# Antibody recognition of the biotinyl-binding domain of pyruvate carboxylase

The target is the biotinyl-binding domain of pyruvate carboxylase from Aspergillus terreus: KADVGDSSQVGAPMSGVVVEIRVHDGLEVKKGDPLAVLSAMKMEMVISAPHSGKVSGLLVKEGDSVDGQDLVCKIT

The starting binder is an antibody Fv: VH: QVQLQESGPGLVKPSETLSLTCTVSGFSISRYMLHWVRQAPGKGLEWLGVIIMIGKTRYNTPFTSRLTISVDTSKNQFSLKLSSVTAADTAVYYCARSDDVEIDHWGQGTLVTVSS VL: EIVLTQSPDFQSVTPKEKVTITCRASQSVGSLLHWYQQKPDQSPKLLIKHASTLESGIPSRFSGSGSGTDFTLTINSLEAEDAATYYCQQARRMPWTFGQGTKLEIK

A model of the two together, with the target as the first chain:
Amino acid sequence: KADVGDSSQVGAPMSGVVVEIRVHDGLEVKKGDPLAVLSAMKMEMVISAPHSGKVSGLLVKEGDSVDGQDLVCKIT
Amino acid sequence: QVQLQESGPGLVKPSETLSLTCTVSGFSISRYMLHWVRQAPGKGLEWLGVIIMIGKTRYNTPFTSRLTISVDTSKNQFSLKLSSVTAADTAVYYCARSDDVEIDHWGQGTLVTVSS
Amino acid sequence: EIVLTQSPDFQSVTPKEKVTITCRASQSVGSLLHWYQQKPDQSPKLLIKHASTLESGIPSRFSGSGSGTDFTLTINSLEAEDAATYYCQQARRMPWTFGQGTKLEIK
């Protein structure tokens, strides 16, 4: 689970299936850049970077199931 | 009433393409994940693949080069094509849907025999 | 790929007895483990979802437990109609996989 008090941790916004991964460890991102696409509630949802930084600790793959607040990655 | 029904030829020759259609009623296929699962005679269940949100497909590893799952939303149908079949592909083929991660409805199954 | 191993492969049982079937995953699936019943010449039917949640319309004699890698399906008082093959299935990671099945027969 993502630690809500740690702004570097990016959690899944809801339960769903990871349809696409748009990043890899080491990639520099800016606020709003797409990280992953989630299929949830019968619709696609883009998980976006909440701030600029470097992606690390990517914990999900395409085809993985996640619950809300499951840790997806860190951005430091 | 949610229903899924498989249709297609029951006999396919080796090296040819197995082609099946699943016709659904009682729900819109655009709102569910749609799966194909097969079962060789006397054997267990084998997940073949899925089409997610009418766009993305995921296939079980041994089938990535031979399997295509597609959808026709205007006919409320989705289909399976499996190329270069052998006797090992003889099985009952099921179409199924899942609401998120559990398969909650299955078709009745259709036996496909691969034989000369 | 996550391999699911069921035990036993086959069990001959007497009505009214308690039956326990296990499913062990090769890596953690959390609670994303489902159980299906398949009667002879029929399609599979969802019994238990998310390890322990009974699907609507399924008799309360069926229950499921476990998380992570070790899961159990229990039939508390077997009825003759429960003769079937039972499969566990994980949905944590694609490709989705099934256990090899457990066949229950009535003595």

Binder residues carry H: or L: for the heavy or light chain, and target residues have no prefix. Numbering is sequential along each chain rather than by an antibody scheme. All structures and binding outcomes here are computed, not measured.

The heavy chain meets a hydrophobic patch at Val17 and Val19, along with the segment from Ser39 to Glu44, whose loop presents Lys42. The light chain's CDR-L3 hydrogen-bonds to the backbone of Gly63 and Ser65, on a strand flanked by the acidic Glu62 and Asp67. Each variant is made from, and compared with, the best design so far, called the working design.

## The Glu62 edge and the CDR3 loops

The first variant has leucine in place of H:Arg58, a CDR-H2 residue that lies against Glu62 and forms a salt bridge with it. It is predicted to be a stronger binder than the start and becomes the working design. Leucine still touches Glu62 but gives up the charge pair. The salt bridge appears dispensable, although the contacts do not explain the gain.

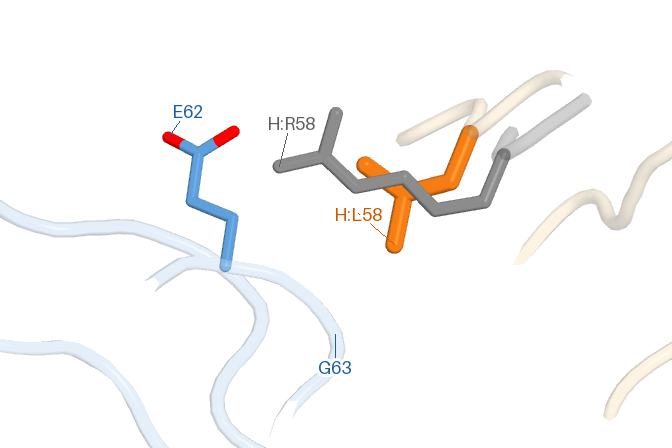
Leucine in place of H:Arg58 near Glu62 and Gly63, with the old side chain gray, the new one orange and target residues blue. Here and below, any dashes link polar atoms that lie close in one sampled model; the text follows the consensus of the predictions, so the two can differ.

The next combines phenylalanine in place of H:Asp100 with leucine in place of L:Met94. The CDR-H3 aspartate grazes Ser39, Met41 and Lys42, while the CDR-L3 methionine rests on Gly63 and shares a backbone hydrogen bond with it. Computationally, this variant binds far less favorably than the working design. No reliable pose emerges. A bulky ring may fit poorly where a small acid sat, but either mutation could be responsible.

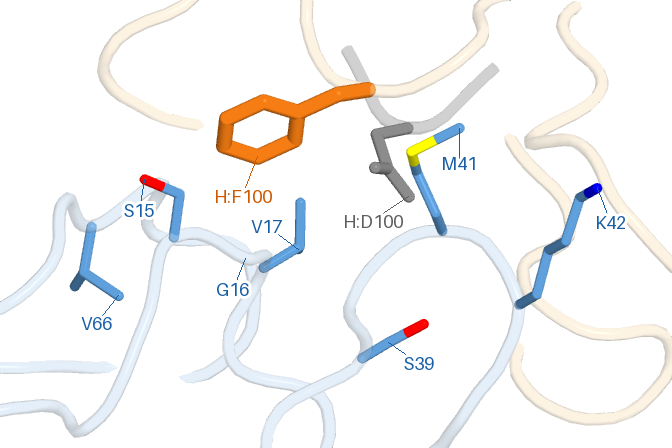
Phenylalanine in place of H:Asp100, shown with target residues including Val17, Ser39, Met41 and Lys42.

Asparagine in place of the same H:Asp100 comes with leucine in place of H:Ile103, a CDR-H3 residue without lasting target contact. As a result, predicted affinity decreases. Asparagine brushes Gly16, Val17 and Ser39, the leucine remains unengaged, and H:Ile54 gains contact with Glu44. Losing a negative charge near Lys42 may be costly, though the leucine could also alter the loop's shape.

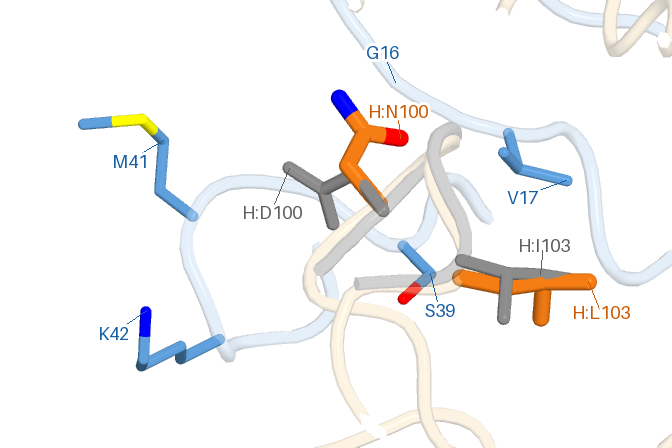
Asparagine in place of H:Asp100 and leucine in place of H:Ile103, with Gly16, Val17, Ser39, Met41 and Lys42.

Valine in place of L:Met94 changes only the residue that sits on Gly63. This variant is modelled as a weaker binder. Valine keeps both the packing and the backbone bond, but H:Met53 loses contact with Lys42, and H:Leu58 with Glu62. A short, branched side chain may seat the whole Fv a little differently.

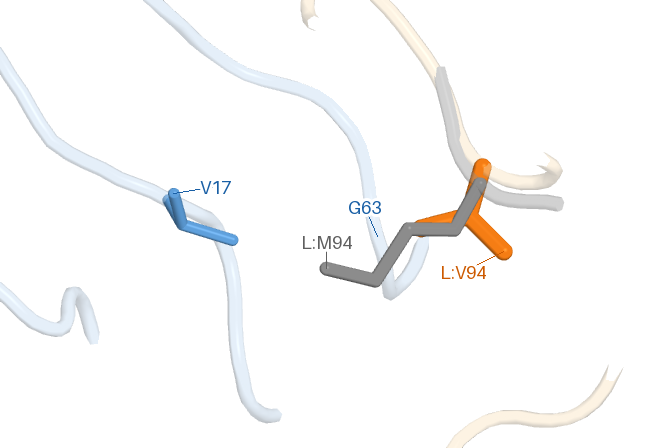
Valine in place of L:Met94, beside Val17 and Gly63.

## Val19, the Lys42 loop and the Ser65 strand

Glutamine in place of H:Ile52 is paired with glutamine in place of L:Arg92. The CDR-H2 isoleucine leans on Val19, and the CDR-L3 arginine hydrogen-bonds to the Ser65 backbone. In the model, binding is much less favorable. Both glutamines preserve these contacts, but their neighbors shift: H:Lys56 leaves Val19 as H:Ile54 moves onto it, and L:Arg93 stops packing against Lys61. A polar amide plausibly suits Val19 poorly, although the two mutations are not separated.

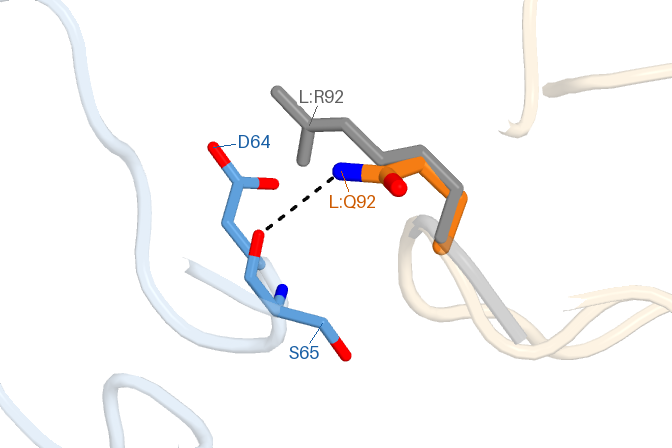
Glutamine in place of L:Arg92, beside Asp64 and Ser65.

Glutamate in place of H:Arg31 reverses the charge of a CDR-H1 residue lying against Lys42. Predicted affinity holds, and the working design keeps its arginine. Glutamate also lies against Lys42, without forming a salt bridge, while H:Tyr32 trades packing on that lysine for a hydrogen bond. Charge seems to matter little at H:31.

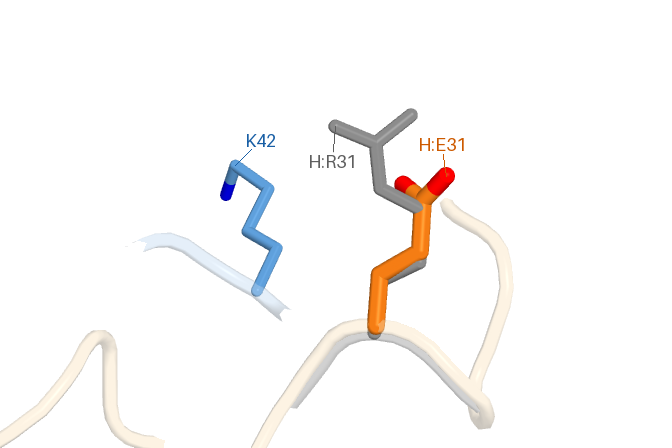
Glutamate in place of H:Arg31, beside Lys42.

Another variant has glutamate in place of H:Asp99, the CDR-H3 salt-bridge partner of Lys42, and threonine in place of L:Ala91, whose backbone hydrogen-bonds to Ser65. It is expected to be a weaker binder. Both interactions survive, and L:Trp96 gains contact with Val17 and Gly63, but H:Leu58 leaves Glu62 and L:Arg93 leaves Lys61. Extra bulk at either position may displace the interface.

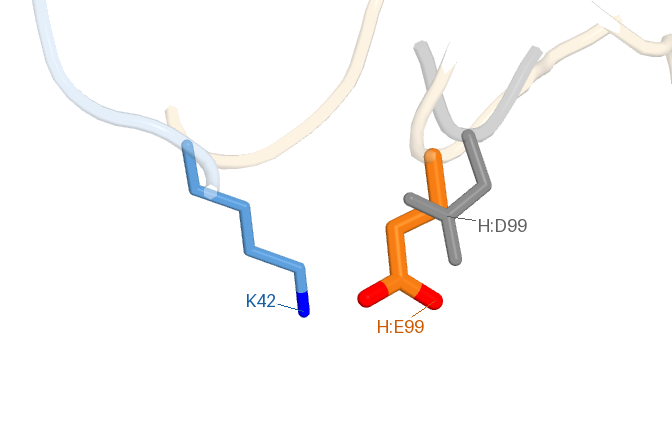
Glutamate in place of H:Asp99, beside Lys42.

Leucine in place of H:Met53 accompanies phenylalanine in place of L:Leu32. The CDR-H2 methionine packs against Lys42 and Met43, whereas the CDR-L1 leucine hardly reaches Ser65. Computationally, this variant binds more favorably than the working design, and both mutations are carried forward. H:Leu53 keeps the methionine's partners, and L:Phe32 spreads across Ser65, Val66 and Asp67. The ring's broader coverage is a plausible source of the gain, but neither mutation is tested alone.

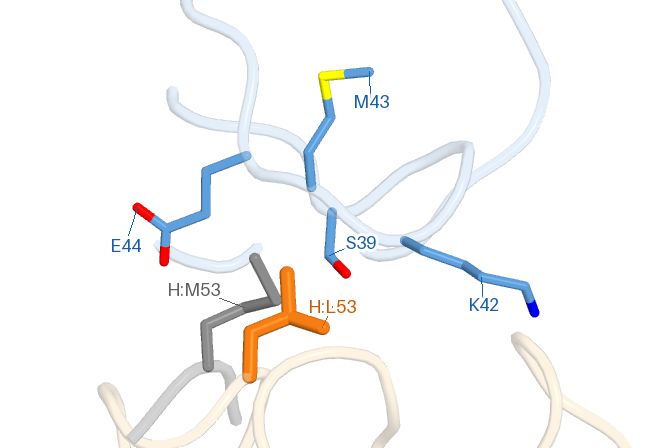
Leucine in place of H:Met53, with Ser39, Lys42, Met43 and Glu44.

## Around Val17 and Gly63

Threonine in place of H:Val101 comes with lysine in place of L:Arg92. The CDR-H3 valine skims Val17 and Ser65, and the arginine bonds to the Ser65 backbone. With these mutations, predicted affinity increases slightly, and both enter the working design. Threonine retains valine's branched shape and lysine retains arginine's charge. The contacts are unchanged and leave the small gain unexplained.

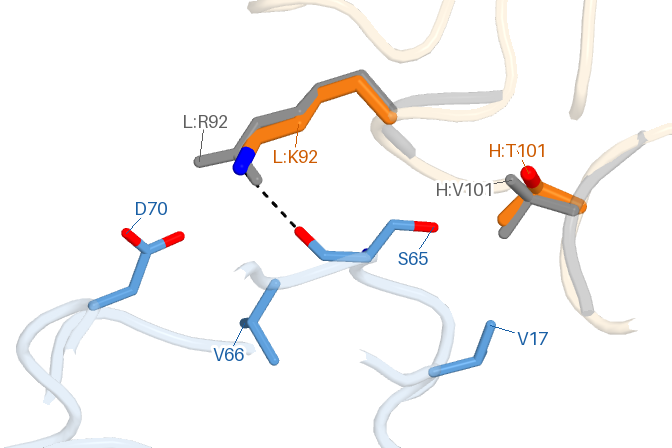
Lysine in place of L:Arg92 and threonine in place of H:Val101, with Val17, Ser65, Val66 and Asp70.

Histidine in place of L:Met94 puts a ring at the position that packs against Gly63 and bonds to its backbone. The variant is predicted to be a slightly weaker binder. Histidine still touches Gly63, but the backbone bond disappears. Since valine keeps that bond and also falls short, methionine's flexible, unbranched chain may simply fit best.

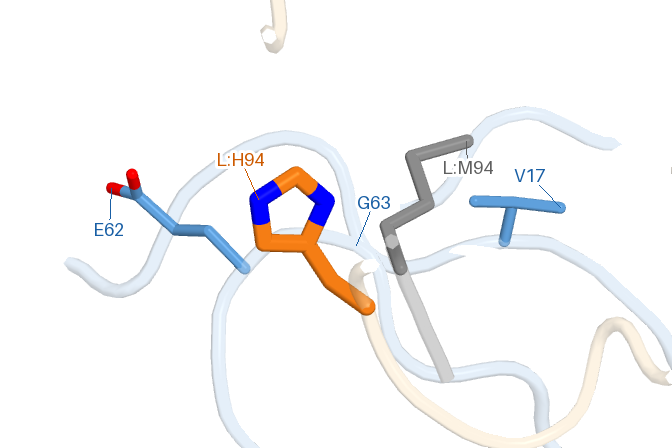
Histidine in place of L:Met94, with Val17, Glu62 and Gly63.

Tyrosine in place of the same L:Met94 is combined with aspartate in place of H:Tyr32, a CDR-H1 residue resting on Lys42. Computed binding is far less favorable. The new tyrosine touches Gly63 without the backbone bond. H:Asp32 forms a salt bridge with Lys42, but H:Asp99 loses its own, H:Leu53 leaves Lys42 and Met43, and the positive H:Arg97 ends up near the lysine. The new charge pair appears to come at the expense of the existing arrangement, though either mutation may contribute to the loss.

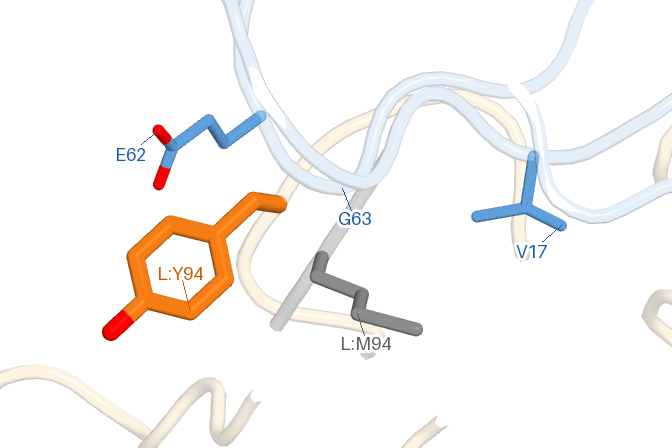
Tyrosine in place of L:Met94, with Val17, Glu62 and Gly63.

## Polar contacts at Ser39, Ser65 and Asp67

Glutamate in place of H:Asp100 lengthens an acid that only brushes Ser39, Ala40 and Met41. Modelled affinity stays about level, and aspartate is retained. Glutamate reaches far enough to hydrogen-bond with Ser39, but that benefit may be offset by the cost of ordering a longer side chain and shedding its water.

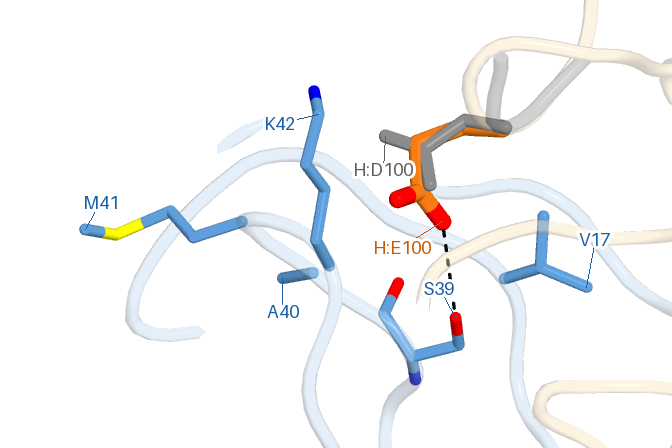
Glutamate in place of H:Asp100, with Val17 and Ser39 through Lys42.

Serine in place of H:Thr101 removes a methyl group from a residue in light contact with Val17 and Ser65. This variant is a weaker binder in the prediction. Serine still grazes Ser65 but no longer reaches Val17. Valine and threonine both do, which suggests that even this faint nonpolar contact is useful, or that branching steadies the loop.

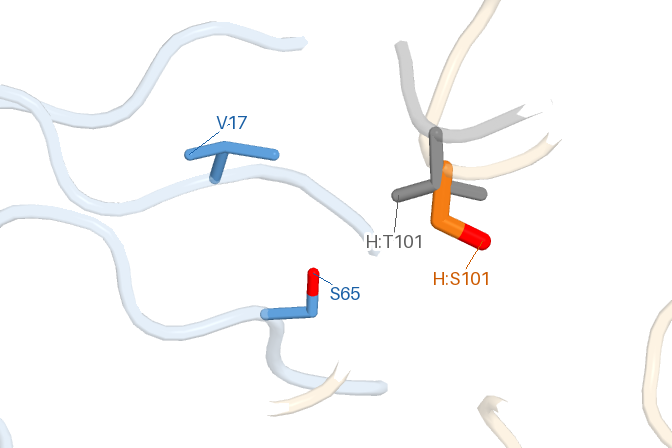
Serine in place of H:Thr101, beside Val17 and Ser65.

Histidine in place of L:Phe32 puts a smaller, polar ring at the position covering Ser65, Val66 and Asp67. Computationally, the variant binds comparably to the working design, which keeps phenylalanine. Histidine stays against Ser65, loses Val66 and hydrogen-bonds to Asp67, so a polar interaction may compensate for reduced packing.

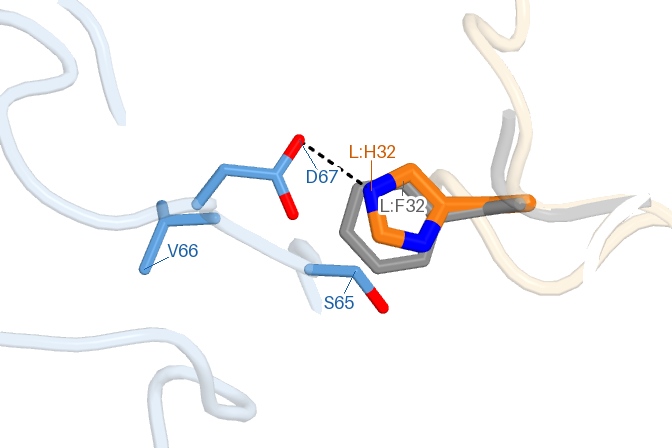
Histidine in place of L:Phe32, with Ser65, Val66 and Asp67.

## The interface as a whole

The best design overall carries H:Leu53, H:Leu58, H:Thr101, L:Phe32 and L:Lys92. Its interface is modelled with confidence, and it is predicted to bind far more strongly than the start: VH: QVQLQESGPGLVKPSETLSLTCTVSGFSISRYMLHWVRQAPGKGLEWLGVIILIGKTLYNTPFTSRLTISVDTSKNQFSLKLSSVTAADTAVYYCARSDDTEIDHWGQGTLVTVSS VL: EIVLTQSPDFQSVTPKEKVTITCRASQSVGSFLHWYQQKPDQSPKLLIKHASTLESGIPSRFSGSGSGTDFTLTINSLEAEDAATYYCQQAKRMPWTFGQGTKLEIK

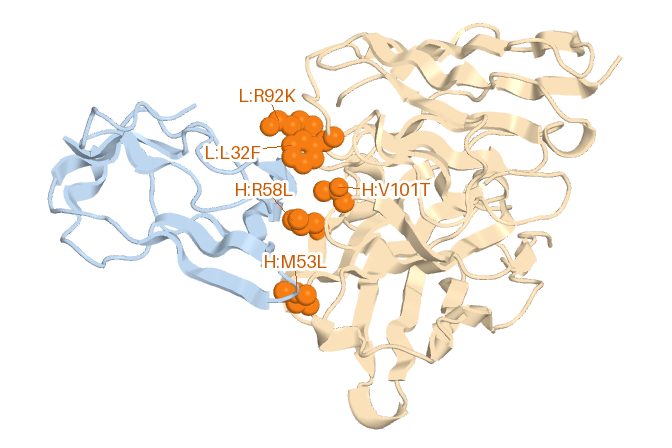
The whole final complex, with the target pale blue, the binder pale orange and side chains that differ from the start as orange spheres.

On the light chain, the predictions favor a CDR-L3 whose backbone bonds to Ser65 and Gly63 through L:91, L:92 and L:94, with L:Arg93 paired to Asp64. Methionine is preferred to valine or histidine at L:94. At L:32, either phenylalanine or histidine serves as a ring over Ser65.

On the heavy chain, the favored design covers Val17 and Val19 with the hydrophobic H:Met33 and H:Ile52, and surrounds Lys42 with H:Tyr32, H:Leu53 and a salt bridge from H:Asp99. The predictions prefer leucine to arginine at H:58 and a small branched residue at H:101. They accept either acid at H:100 and either charge at H:31.

On the less certain evidence of paired mutations, they disfavor removing the acid at H:100, making H:52 polar, swapping the H:32 ring for an acid, and enlarging H:99 and L:91 together. Across the series, an added salt bridge or hydrogen bond does not by itself improve predicted binding.